User: What surface of glutathione S-transferase from Alphaproteobacteria does this nanobody cover?

Target: MIYKVLTADQLAEVERGGLMQAPVDIADGYVHFSTSKQVQETLSTWFWDQTGCVLVSVSSNDFGPDLKWEVSRGGDFFPHVYAEVREYHISSIWPLDEFDADGSPLAPEFVLRQPEPTSKPERKA

Starting nanobody: DVQLQESGGGLVQAGGSLRLSCAASGSVFSLASMGWWRQAPGKEREFVARIYNTGFIYLADSVKGRFTISIDSAENTLALQMNRLKPEDTAVYYCFATRGQEYWGQGTQVTVSS

Predicted structure:
């Protein structure tokens, strides 16, 4: 499974049959996702003090060659989807209504315990 | 394949209530989500409500506070309870489910008279 944070407005668009995308996805030309081991850093970096967000999961297997593992922050590989992502790709969804002391939304414990996809390349160092 | 069959449509006066049901060919708990869309004559399909396998519910603004979506685990069905119905709710209501792709029912007519 790979995971994406959606704002309330982004979720509404997806539920009305639109695309799953954030402004950064439009700018970069692919949909950004995180693994179970990357999601809390994503929340802390980009979503602090944001209410009404949800976390969605999609299967990394649903995209074939359109899923690419690309090096980003910290030298780790992040899952990027070079295809349209729609509501029917969603496997599960959780409200992000719990926060740490710094105002970062907390990922659900179930999500944090999940393994990363076996397709993820090995990290160097 | 997932097969979906709606029931419970009919004619009701404005302000009344109606309960739709949708039976699935396998366990409803094997699906990622189930929901309802509707289509009035001459209009595009419109999202109504969805429930996810986590219990998360999303309702269209136009039905919020009036419609309730639920899973009946004993009957293995999706339900839509529709209260305070308006003539604008008149449509064919389609059951919808997802598991990596879309699955649709045949639709059931709901007619709300003024």

Reply: It covers helical residues L11, A12, E15, E87 and Y88 of the target, plus the stretch from I90 to P95, mostly a strand. The binder's CDR2 spans E15 and the hydrophobic side chains nearby, while CDR3 lies against Y88. Numbering is sequential along each chain, with no antibody scheme. All structures and binding effects here are predictions, not experimental findings.

User: How does the binder fare with R50Q+Y58L, both in CDR2?

Reply: It scores far below the start. R50 forms a salt bridge with target E15 and touches E87, while Y58 lies across target L11, A12 and E15. The new design has no reliable placement. Losing the charge, the ring or both could be responsible.

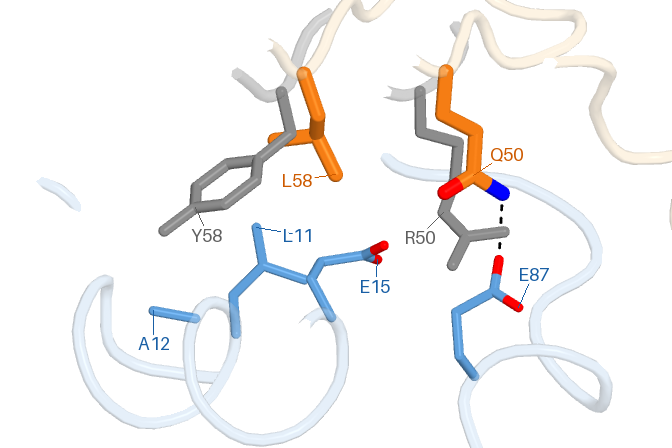
R50Q+Y58L near target L11, A12, E15 and E87, with old side chains gray, new ones orange and target residues blue. Throughout, dashed lines are the polar contacts of just the one model drawn; only those that persist from model to model count as bonds in the text.

User: What about A32F+Q101I, in CDR1 and CDR3?

Reply: This pair is computed to be strongly unfavorable. A32 rests against target S91, Q101 only grazes target Y88, and the model cannot dock the variant with confidence. Phenylalanine may crowd a space suited to alanine, though its effect is not isolated.

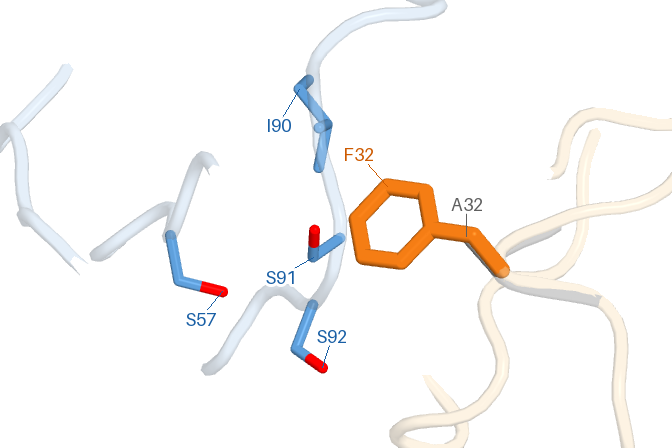
A32F overlaid on the parent's pose, near target S57, I90, S91 and S92.

User: And Y58F+Q101R?

Reply: It scores above the start and becomes the parent, the design that changes are made on. F58 keeps the contacts with target L11, A12 and E15, so the hydroxyl appears dispensable. R101 still just brushes target Y88, and binder T54 loses contact with target S92. These contacts do not explain the gain.

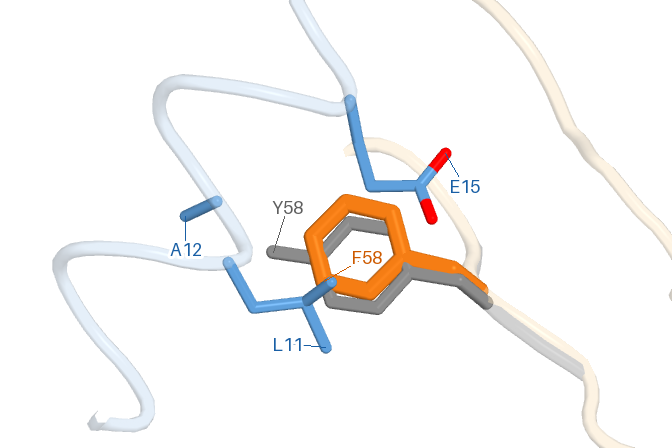
Y58F beside target L11, A12 and E15.

User: What happens with T54N+F58Y in CDR2?

Reply: The design is superior by the score and takes over as parent, carrying T54N+Q101R relative to the start. Like threonine, N54 hydrogen-bonds to the backbone of target I93, and Y58 covers the same residues as phenylalanine. Binder N53 loses its hydrogen bond to the target's S91 backbone. The source of the improvement is unclear.

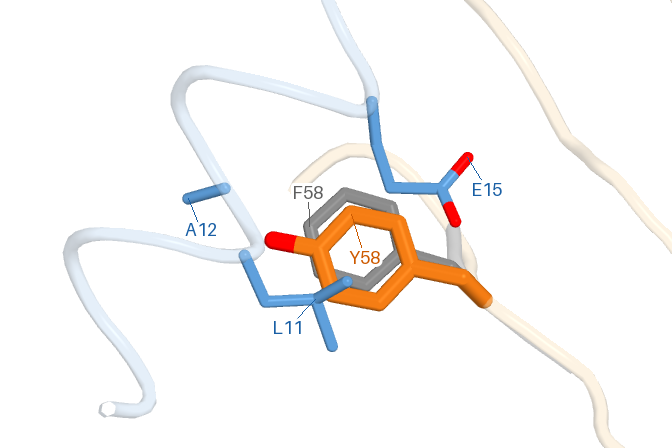
F58Y with target L11, A12 and E15.

User: How does N53D+Y58R compare?

Reply: It falls far below the parent in score. N53, in CDR2, has only slight contact with target S91 and S92, whereas Y58 covers L11, A12 and E15. No dependable complex emerges. Arginine could in principle pair with E15, but may be a poor substitute for a ring on that partly hydrophobic patch.

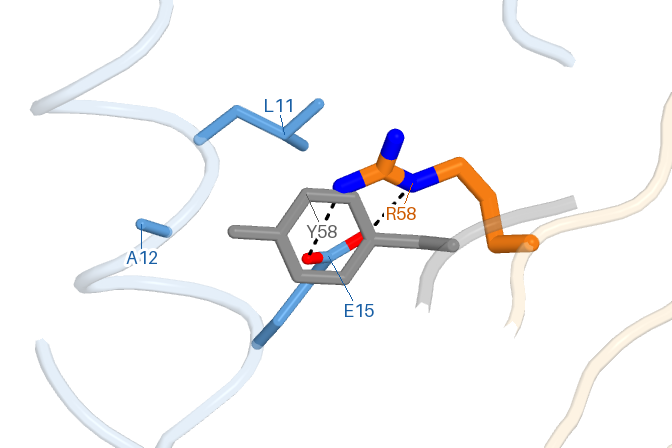
Y58R next to target L11, A12 and E15.

User: And N53L+Y58N at the same positions?

Reply: That design is markedly inferior by the score, and the binder shifts. L53 gains packing and a backbone hydrogen bond with target S91, while N58 trades the ring's packing for a hydrogen bond to target E15. Binder R50 adds a salt bridge to target E87, Y52 reaches S91, and N54 gains a backbone hydrogen bond with S92. However, framework W37 leaves target R16 and G17, and framework F47 leaves E15. The new bonds apparently cannot repay the lost packing.

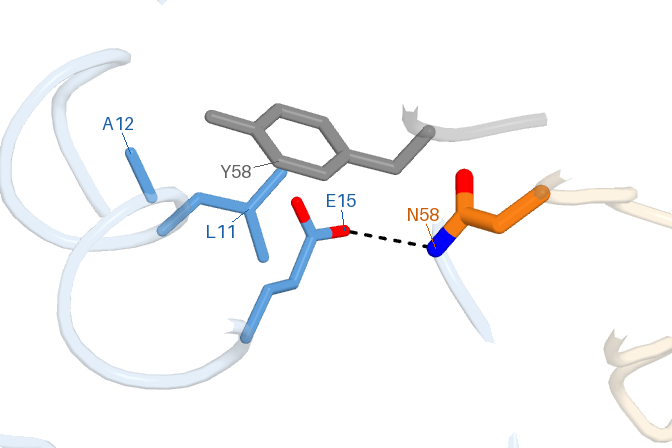
Y58N alongside target L11, A12 and E15.

User: What does N54G+Y58F do?

Reply: It is computed to be highly unfavorable, with no trustworthy pose. In the parent, N54 bonds to the target's I93 backbone and Y58 covers L11, A12 and E15. Since F58 keeps those contacts in an earlier design, suspicion falls on glycine, which removes a polar side chain and may loosen the loop.

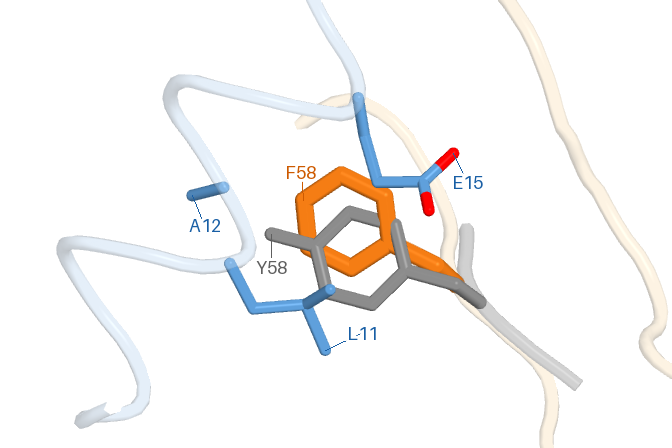
Y58F and target residues L11, A12 and E15.

User: How about Y52T+F56G, also in CDR2?

Reply: The pair scores far below the parent. Y52 hydrogen-bonds to target E15 and nestles against I90 and I93, while F56 meets target I93 and P95. The variant's position is uncertain, plausibly because neither replacement can cover this hydrophobic surface as a ring does.

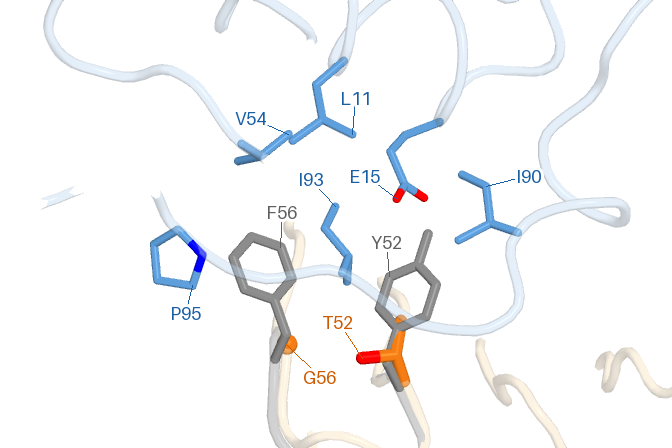
Y52T+F56G superimposed on the parent's pose, with target L11, E15, V54, I90, I93 and P95.

User: Where does F56L+Y58A land?

Reply: By the score it is greatly inferior, and the model finds no convincing arrangement. Leucine keeps position 56 hydrophobic but lacks the flat face presented to target I93 and P95. Alanine removes most of the side chain covering target L11, A12 and E15. Either loss could matter.

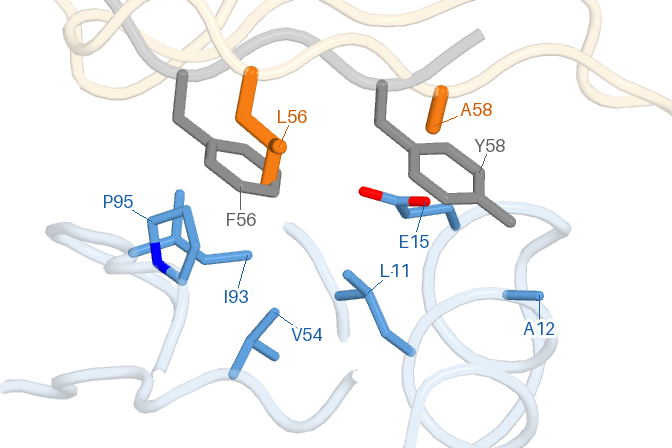
F56L+Y58A among target L11, A12, E15, V54, I93 and P95.

User: And R50P+Y58S?

Reply: This combination is computed to be very unfavorable, and its docking is unresolved. Proline cannot make R50's salt bridge to target E15 and may distort the binder's backbone. Serine keeps a hydroxyl at 58, but no ring for target L11 and A12.

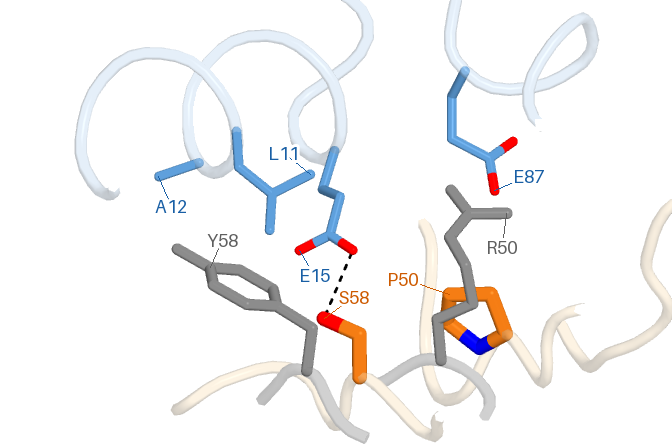
R50P+Y58S near target L11, A12, E15 and E87.

User: What is the effect of Y52G alone?

Reply: It scores far below the parent and yields no credible complex. Glycine removes both the hydrogen bond to target E15 and the packing against I90 and I93. This single change shows that Y52 matters, without separating hydroxyl, ring and loop stiffness.

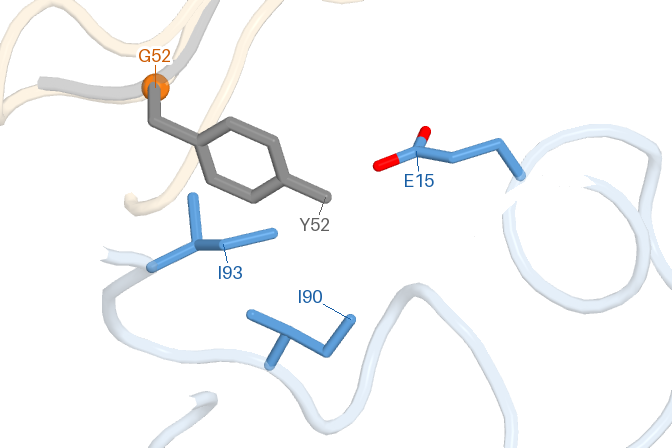
Y52G laid over the parent's pose, beside target E15, I90 and I93.

User: How does Y58K+G100S do, pairing CDR2 with CDR3?

Reply: It is much inferior by the score. K58 forms a salt bridge with target E15 in place of the ring's packing. G100 only skims target Y88, whereas S100 contacts target D62. Binder R50 and Y52 gain polar bonds to target E87, and Y52 meets S91, but binder W37 and F47 lose their hold on target R16, G17 and E15. Again, added polar contacts seem not to replace aromatic packing.

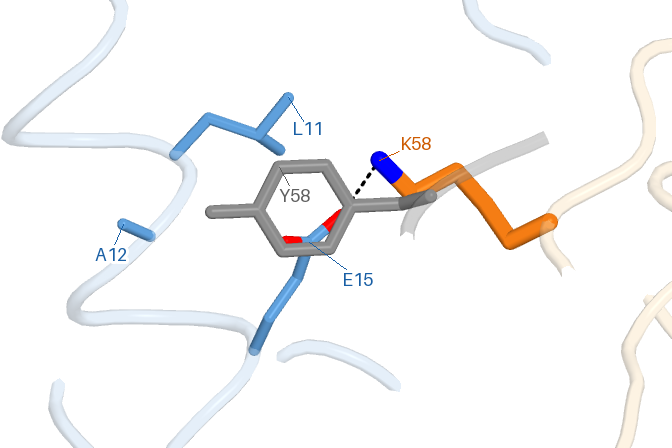
Y58K facing target L11, A12 and E15.

User: What about Y52E?

Reply: The change is computed to be strongly unfavorable, leaving the pose in doubt. Tyrosine hydrogen-bonds to target E15, whereas glutamate would probably repel it and offer little to hydrophobic I90 and I93.

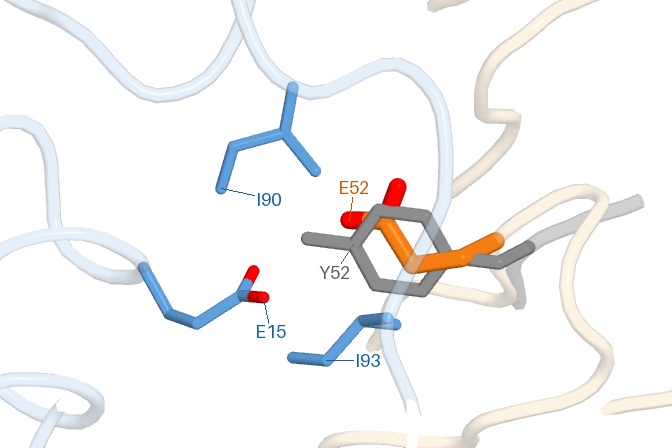
Y52E placed on the parent's pose, with target E15, I90 and I93.

User: And G100T on its own?

Reply: It scores far below the parent, and the binder cannot be placed reliably. G100's faint contact with target Y88 does not explain this. CDR3 may need glycine's small size or backbone freedom, which would fit the serine design too.

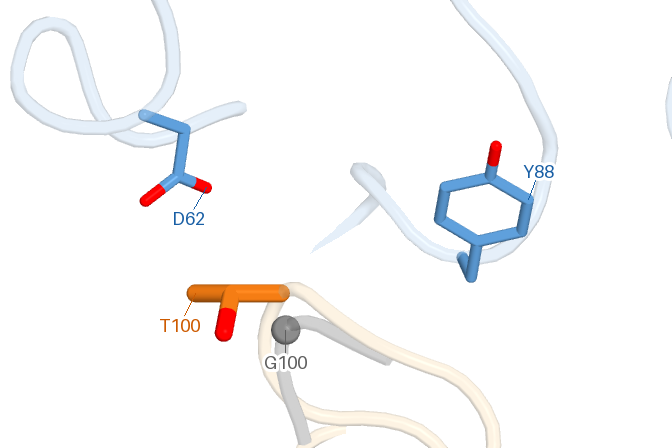
G100T near target D62 and Y88.

User: What comes of Y52E+F56M?

Reply: This design is far inferior by the score, with no settled binding mode. It gives up Y52's contacts with target E15, I90 and I93, and swaps the ring against I93 and P95 for a flexible chain. Y52E alone already has this outcome, so methionine cannot be judged.

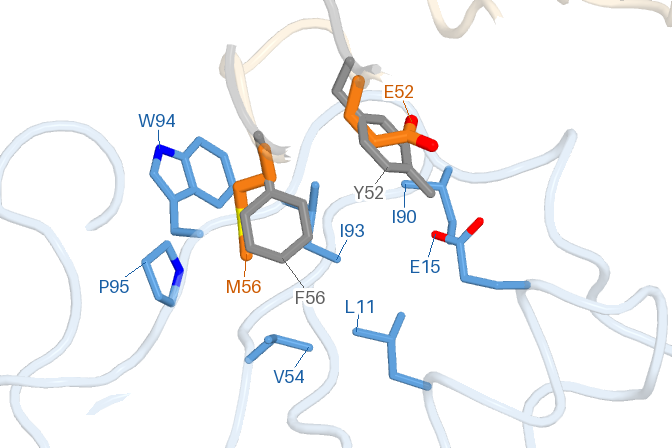
Y52E+F56M overlaid on the parent's pose, with target L11, E15, V54, I90, I93, W94 and P95.

User: How does E102R in CDR3 fare?

Reply: It scores above the parent and is carried forward. E102 leans on target Y88 but puts a negative charge near target E87. R102 keeps the Y88 contact and forms a salt bridge with E87, so turning repulsion into attraction is the likely reason.

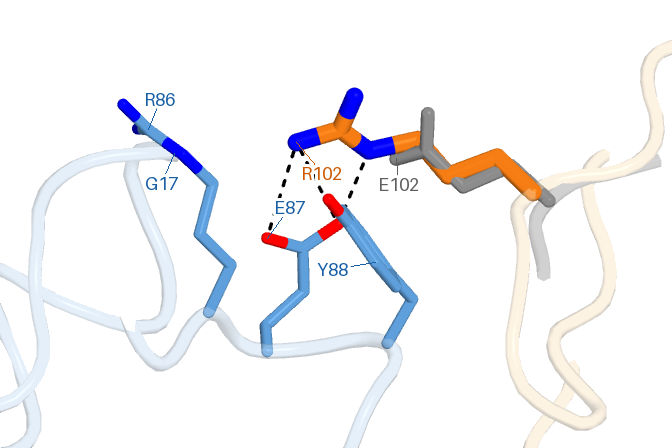
E102R with target G17, R86, E87 and Y88.

User: Which design is best overall?

Reply: The one carrying T54N+Q101R+E102R, which scores far above the start and has a confidently predicted interface. Of these changes, only E102R is assessed alone.

Final nanobody: DVQLQESGGGLVQAGGSLRLSCAASGSVFSLASMGWWRQAPGKEREFVARIYNNGFIYLADSVKGRFTISIDSAENTLALQMNRLKPEDTAVYYCFATRGRRYWGQGTQVTVSS

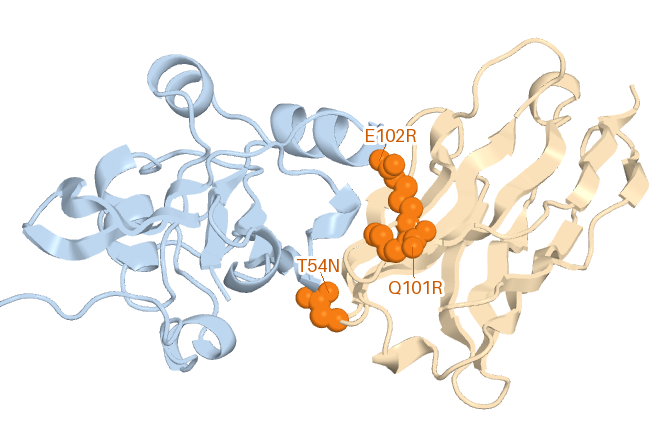
The final complex, with the target pale blue, the binder pale orange and side chains that differ from the start as orange spheres.

User: What does this target want from a binder?

Reply: The predictions favor an aromatic CDR2: Y52 linking target E15 to I90 and I93, F56 over target L11, V54, I93 and P95, and tyrosine or phenylalanine at 58 over L11, A12 and E15. The evidence is most direct for Y52, since 56 and 58 change only in pairs.

They also favor positive charge facing the target's acids, with R50 at E15 and R102 at E87, and a small polar side chain at 54 to bond with the I93 backbone. In the best design, binder G100 makes a backbone hydrogen bond with target Y88, T98 rests on that same residue, A32 fits against S91, and framework W37 and F47 cover target R16, G17 and E15.

The predictions argue against acidic residues at binder positions 52 and 102, replacing G100, and, less certainly, bulk at 32 or trading the CDR2 rings for nonaromatic side chains, even ones that add a hydrogen bond or salt bridge.